User: The target is an ASCH domain-containing protein from Pyramidobacter.

Target sequence: MKALSVRQPYAWFIESGEKEVEYRTWKTDYRGDLLICASTNREPGIVEEFGVEGMKQCPAGVAVCVATLADIQPTEGIWGWILKNPRPVEYFPVKGKLHLFEVDDGLIRFSERRCKTPTELEQEPEFD

Starting nanobody, numbered sequentially: QVQLVESGGGSVQAGGSLRLSCAASGKFLFFKIAGWFRQAPGKEREGVAALSTSSGSTYYADSVKGRFTVSLDNAKNTVYLQMNSLKPEDTALYYCAAGWDEGPNPLNEEFYKYWGQGTQVTVSA

This is the structural model for those sequences.
């Protein structure tokens, strides 16, 4: 399956359905299912914004979901990748590469995990 | 739940100053871009000023360069628009906005996911 590396928490935002467009300076003619892989580095401040429960949604260095790359639209000299139907996968280690790369389909197992959204976690009681 | 609330609008004579504030219910930590837009009656909404939350870079429409300043106070989780040397042409409803991606044109509203309800600025001659 073709795969794309995305930094957390933005990979979680894609998995949850909150982030429907991924912007890149490059495009592809490929359309279809795309494995979203969380890169090894996270943005700082995930626990500050979303608590420990939010950090649980943000594993690094693993595949997290499959999303359908439905279209790529030009905007202001860059490319908006339109992502639909995110489906969680059981986590497995992936070394990301620049641009699109291939991951063995045999490693991909769809999960029954329900991904909590960023909006849901901001409305829920935080730990203390 | 991300909610953006503008304040600081009002009426002022030409040459005057106003400071707009935009408070977020969440934090600006994961927004790559925060910006100010305005819409005058009978006109399309236009980008006024924007700020990258990661680099601190600022962006301005040509019509406001040297008169307006956008800034971020992380401690207060607030974005400001300082408006100096105001002109009647600056009269509009001013919106705060935030987005996940900065984009090559930070004044393009397409890159903004969340929007406030707007605050009115009126500049009399």
């Amino acid at each position: 399956m073709k795969a794309l590396s995305v930094r957390q928490p933005y990979a979680w935002f894609i998995e949850s359905g909150e982030k429907e467009v991924e912007y890149r300076t490059w495009k592809t003619d490929y359309r279809g299912d795309l494995l979203i892989c969380a890169s090894t580095n996270r943005e700082p401040g995930i626990v500050e914004e979303f608590g420990v429960e939010g950090m649980k949604q943000c594993p690094a260095g693993v595949a997290v979901c499959v999303a359908t790359l439905a279209d790529i639209q030009p905007t202001e000299g860059i490319w908006g990748w339109i992502l639909k139907n995110p489906r969680p996968v059981e986590y497995f280690p992936v070394k990301g590469k620049l641009h699109l790369f291939e991951v063995d389909d045999g490693l991909i197992r769809f999960s029954e995990r329900r991904c909590k959204t960023p909006t849901e976690l901001e409305q829920e009681p935080e730990f203390d | 739940q991300v909610q953006l609330v503008e304040s600081g609008g009002g009426s002022v004579q030409a040459g005057g100053s106003l400071r707009l504030s935009c408070a977020a219910s969440g934090k600006f930590l994961f927004f790559k871009i925060a910006g100010w837009f305005r819409q005058a009656p009978g006109k399309e909404r236009e980008g006024v000023a924007a700020l990258s939350t990661s680099s601190g870079s600022t962006y301005y429409a040509d019509s406001v360069k040297g008169r307006f300043t956008v800034s971020l106070d992380n401690a207060k989780n607030t974005v400001y628009l300082q408006m100096n040397s105001l002109k009647p042409e600056d009269t509009a409803l001013y919106y705060c906005a935030a987005g996940w991606d900065e984009g090559p044109n930070p004044l393009n509203e397409e890159f903004y996911k969340y929007w406030g309800q707007g605050t009115q600025v009126t500049v009399s001659a």

Model: Every structure and change in binding described here is a prediction, not a measurement.

User: What do G26N and N105K do to the nanobody?

Model: The design is predicted to bind far more weakly, with no reliable placement on the target. In CDR1, G26 grazed the target's E49 and E122, while in CDR3, N105 rested against its E76. Either change could be responsible.

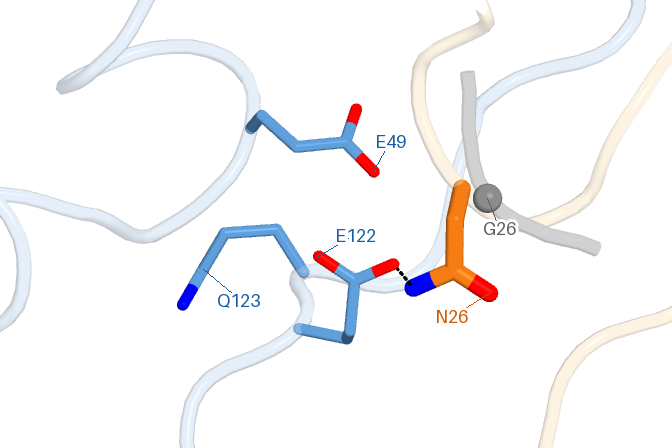
G26N beside the target's E49, E122 and Q123, with the old side chain gray, the new orange and target residues blue. Dashes in these pictures mark polar contacts in a single prediction; the discussion ignores those that don't recur across predictions.

User: What about G103V and K113E in CDR3?

Model: This pair is predicted to bind more tightly and becomes the current lead. V103 has no lasting contact, and E113 gives up lysine's hydrogen bond to the target's E18 backbone, only brushing its Y23. Elsewhere, the binder's K27 gains a salt bridge to the target's E48, but the contacts don't clearly explain the gain.

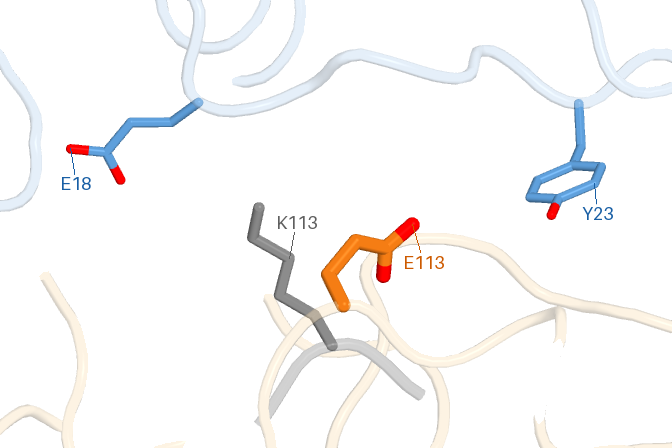
K113E with the target's E18 and Y23.

User: And L29M with D101N?

Model: Binding is predicted to be weaker. In CDR1, M29 keeps leucine's contact with the target's G45 but loses E48. In CDR3, N101 replaces a salt bridge to the target's K19 with a hydrogen bond. Losing that charge pairing may matter, though the changes aren't separated.

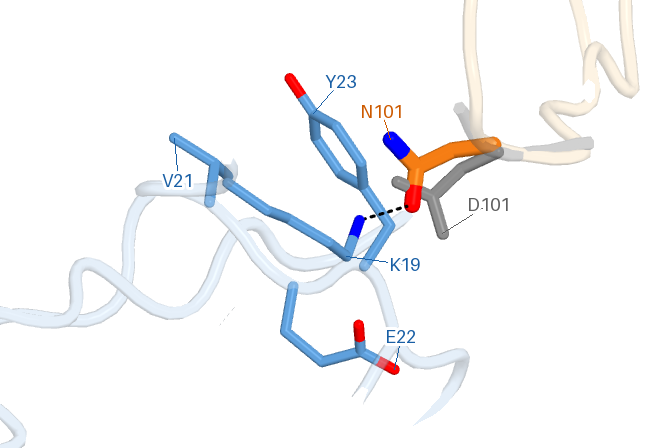
D101N with the target's K19, V21, E22 and Y23.

User: How do N105Y and E113S compare?

Model: Predicted binding is about the same, so the current lead stays. Y105 lies against the target's E76 and G77 but lacks asparagine's hydrogen bond to E76, and S113 loses a faint contact with its Y23.

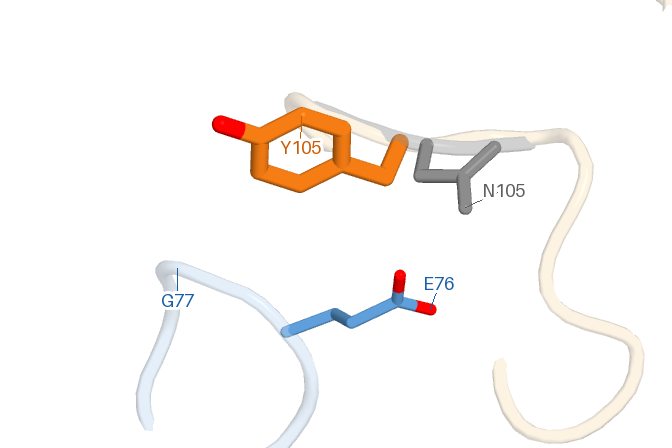
N105Y with the target's E76 and G77.

User: What happens with L29I and F30K?

Model: They are predicted to bind much more weakly. The binder's F30 nestled among the target's P9, Y10, F13, I46, F50 and their neighbors. K30 keeps only F50 and forms a salt bridge with E122, probably a poor trade for burying a ring in a largely hydrophobic pocket. I29 also loses most of leucine's packing.

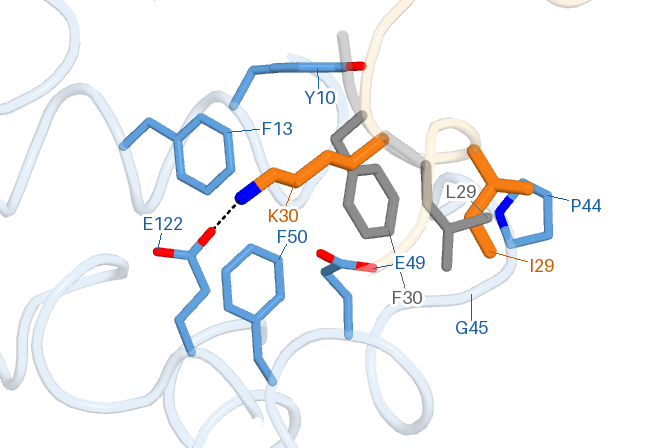
F30K and L29I with the target's Y10, F13, P44, G45, E49, F50 and E122.

User: And D101E with N108R in CDR3?

Model: The prediction is far weaker binding, without a trustworthy pose. D101 paired with the target's K19 while sitting near its like-charged E22, and N108 hydrogen-bonded to its E76. Longer side chains may not fit these spots.

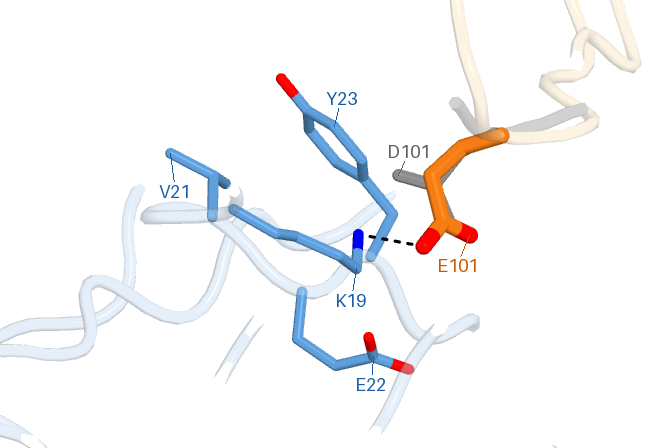
D101E with the target's K19, V21, E22 and Y23.

User: What about G99V and W100Y, also in CDR3?

Model: Together they are predicted to bind more tightly, giving a new current lead. V99 packs against the target's Y23, where glycine made no stable contact. Y100 keeps tryptophan's contacts with the target's Y10, F13 and K19 and adds a hydrogen bond to E18. Both plausibly help.

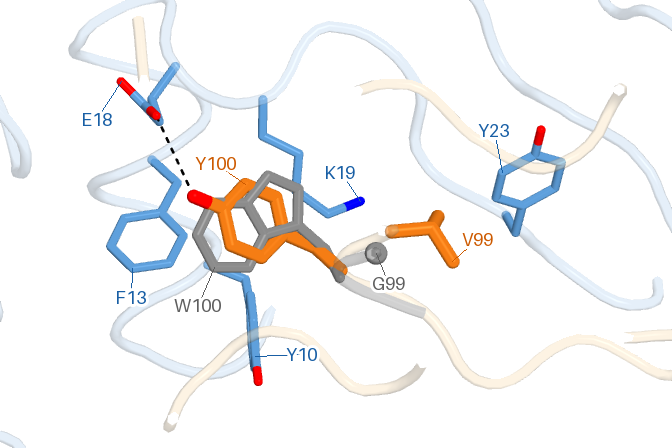
W100Y and G99V with the target's Y10, F13, E18, K19 and Y23.

User: What do S54D and S55G do in CDR2?

Model: The design is predicted to bind far more weakly. Neither position holds a target contact before or after, so the contacts don't explain it.

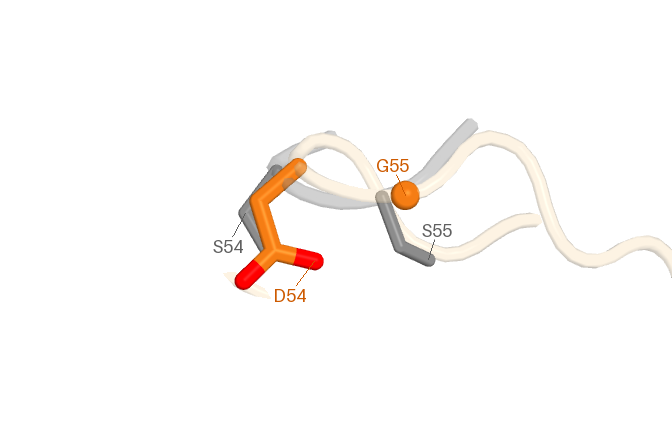
S54D and S55G, with no target residue close enough to draw.

User: And A34V in CDR1 with E109P in CDR3?

Model: Predicted binding is essentially unchanged, and neither is kept. Old and new residues alike make no lasting contact with the target.

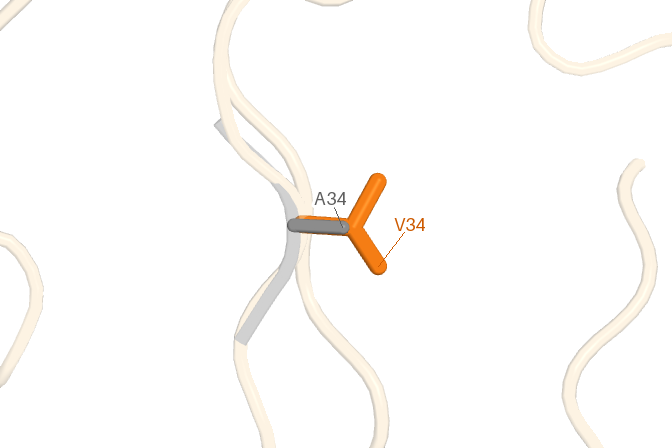
A34V, with no target residue close enough to draw.

User: How about G26F and P104F?

Model: These are predicted to bind more weakly. F26 reaches well beyond glycine, touching the target's E18, F50, P118, T119 and E122. F104 trades proline's packing on the target's I78 for E76. Removing proline may loosen CDR3, or either ring may fit awkwardly.

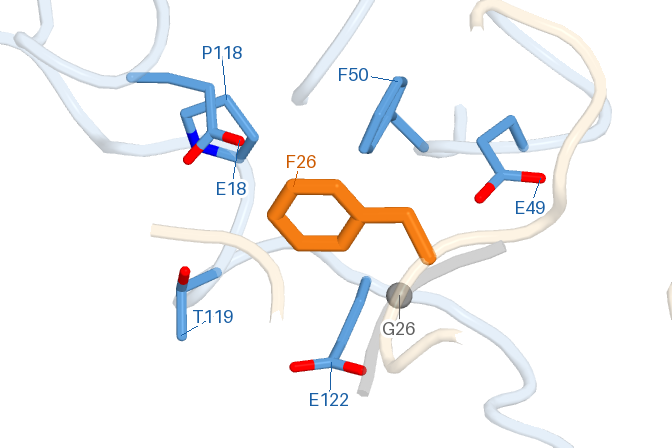
G26F with the target's E18, E49, F50, P118, T119 and E122.

User: What does E110D in CDR3 do alone?

Model: It leaves predicted binding about level and isn't adopted. E110 hydrogen-bonded through its backbone to the target's Y23, whereas the shorter D110 only skims Y23 and T75.

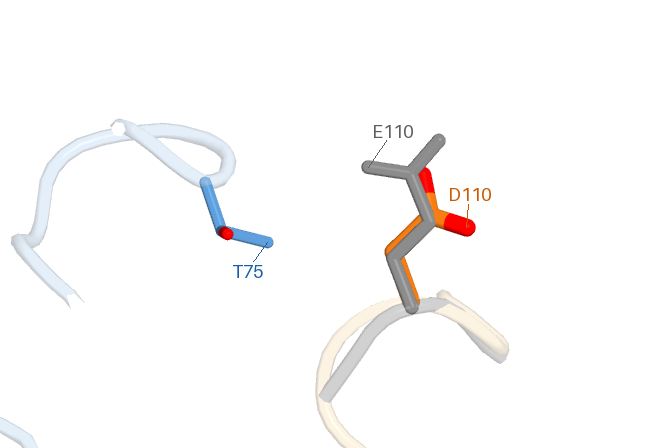
E110D with the target's T75.

User: And F28W with A34V?

Model: No real difference in binding is predicted, so the current lead stands. Neither CDR1 position engages the target steadily, even with a larger side chain.

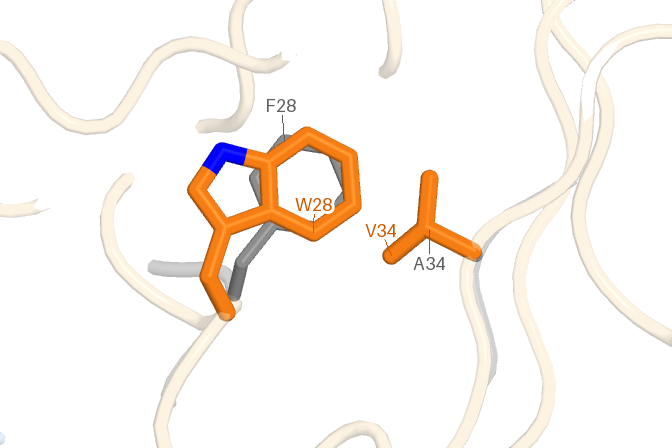
F28W and A34V, with no target residue close enough to draw.

User: What about L29R and D101R?

Model: The pair is predicted to bind much more weakly, and its placement is uncertain. L29 lay against the target's G45, and D101 engaged its K19 and Y23. Arginine at 101 would put a positive charge beside K19, a plausible but unisolated cause.

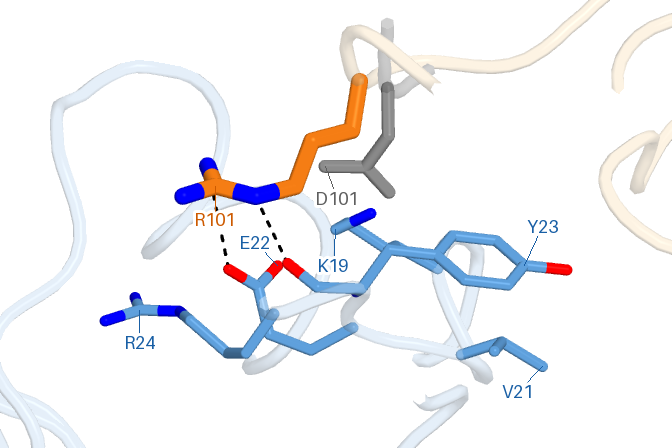
D101R with the target's K19, V21, E22, Y23 and R24.

User: And Y100S by itself?

Model: Far weaker binding is predicted, with no dependable pose. Serine keeps a hydroxyl but lacks the ring that covered the target's Y10, F13 and K19, and is probably too short to reach E18. This suggests the site needs aromatic bulk.

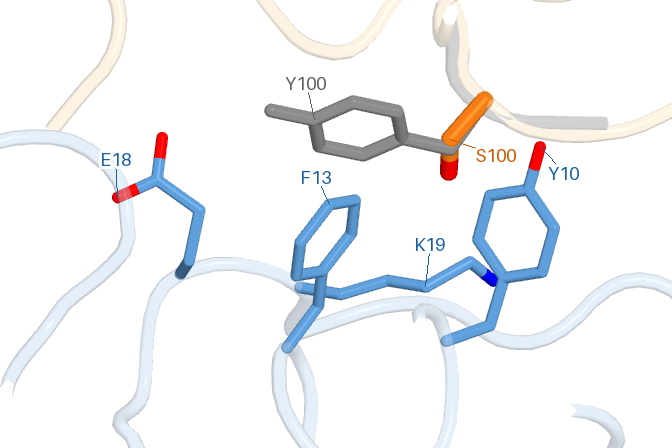
Y100S laid onto the earlier design's pose, with the target's Y10, F13, E18 and K19.

User: What happens when I33N in CDR1 accompanies E110D?

Model: This design is predicted to bind more tightly and becomes the current lead. Position 33 has no stable target contact either way, and D110 retains the backbone hydrogen bond to the target's Y23. Since E110D alone was neutral, I33N seems to matter, by itself or in combination, though the contacts don't show how.

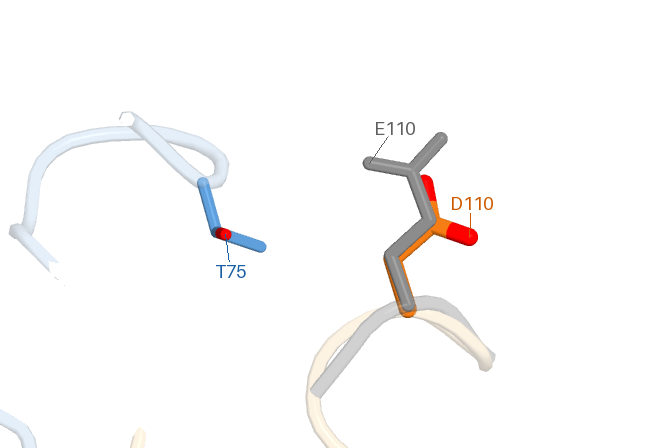
E110D with the target's T75.

User: How does Y114K in CDR3 fare?

Model: It is predicted to bind more tightly and takes over as the current lead. K114 keeps tyrosine's hydrogen bond to the target's E18 backbone and adds packing and a salt bridge with E18, so charge pairing likely helps. The binder's Q1 and V2 also gain hydrogen bonds, to the target's G17 and T119 respectively.

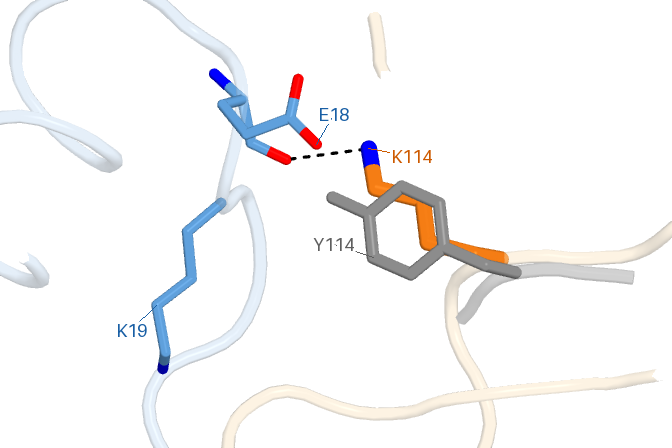
Y114K with the target's E18 and K19.

User: And L29T with F30D?

Model: They are predicted to bind far more weakly, with no convincing pose. L29 only brushed the target, but F30 filled the pocket around its Y10, F13 and F50. Aspartate would probably suit that hydrophobic site poorly, especially with the target's E43 and E49 at the rim.

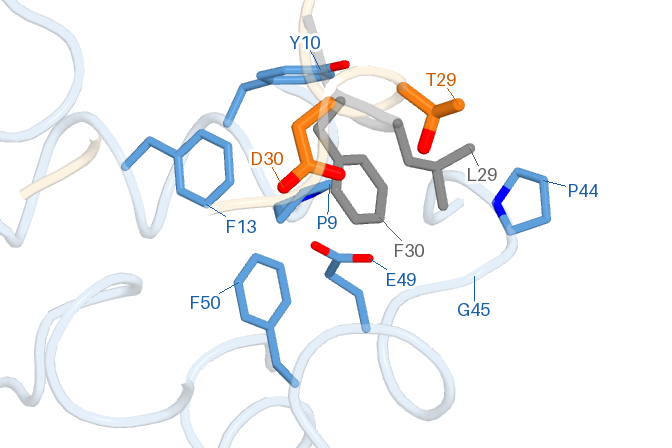
F30D and L29T laid onto the earlier design's pose, with the target's P9, Y10, F13, P44, G45, E49 and F50.

User: What about N108R and K114R?

Model: Predicted binding is weaker. R108 swaps asparagine's hydrogen bond to the target's E76 for a salt bridge and packing on T75 and E76. R114 keeps lysine's bonds to the target's E18 but loses the packing. Favorable charge seems insufficient here, though either arginine could be responsible.

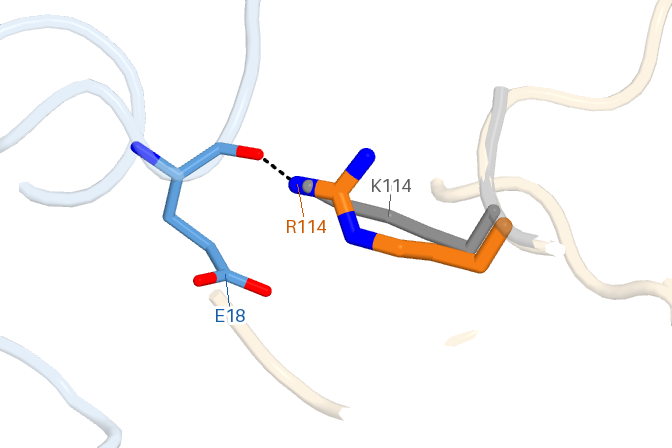
K114R with the target's E18.

User: Which design is best overall?

Model: The one carrying I33N, G99V, W100Y, G103V, E110D, K113E and Y114K. It is predicted to bind far more tightly than the starting nanobody, with a confidently modelled interface.

Final sequence: QVQLVESGGGSVQAGGSLRLSCAASGKFLFFKNAGWFRQAPGKEREGVAALSTSSGSTYYADSVKGRFTVSLDNAKNTVYLQMNSLKPEDTALYYCAAVYDEVPNPLNEDFYEKWGQGTQVTVSA

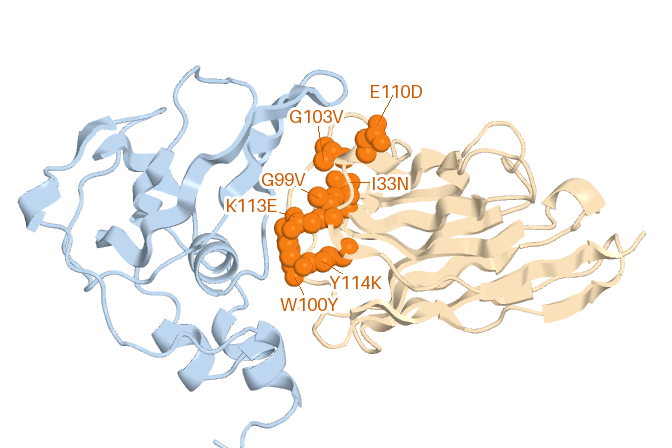
The final complex, with the target pale blue, the binder pale orange and side chains that differ from the start as orange spheres.

User: What does this target want from a binder?

Model: The predictions favor aromatic anchors at binder positions 30 and 100: phenylalanine in the pocket lined by the target's P9, Y10, F13, I46 and F50, and tyrosine across its Y10, F13, E18 and K19.

Around these, they favor well-fitted charge pairs, with the binder's D101 meeting the target's K19, K114 meeting E18, and K32 meeting E43. The binder's F111 packs against the target's Y23, T75, E76 and I78, supported by P104 on I78 and the small, polar N105 and N108 on E76.

The predictions argue against shrinking the ring at 100 to serine and, less directly because the changes came in pairs, against charges at 30, replacing D101, arginine at 108 and enlarging G26. Residues without target contacts also need care, since changing S54 and S55 together sharply weakens predicted binding.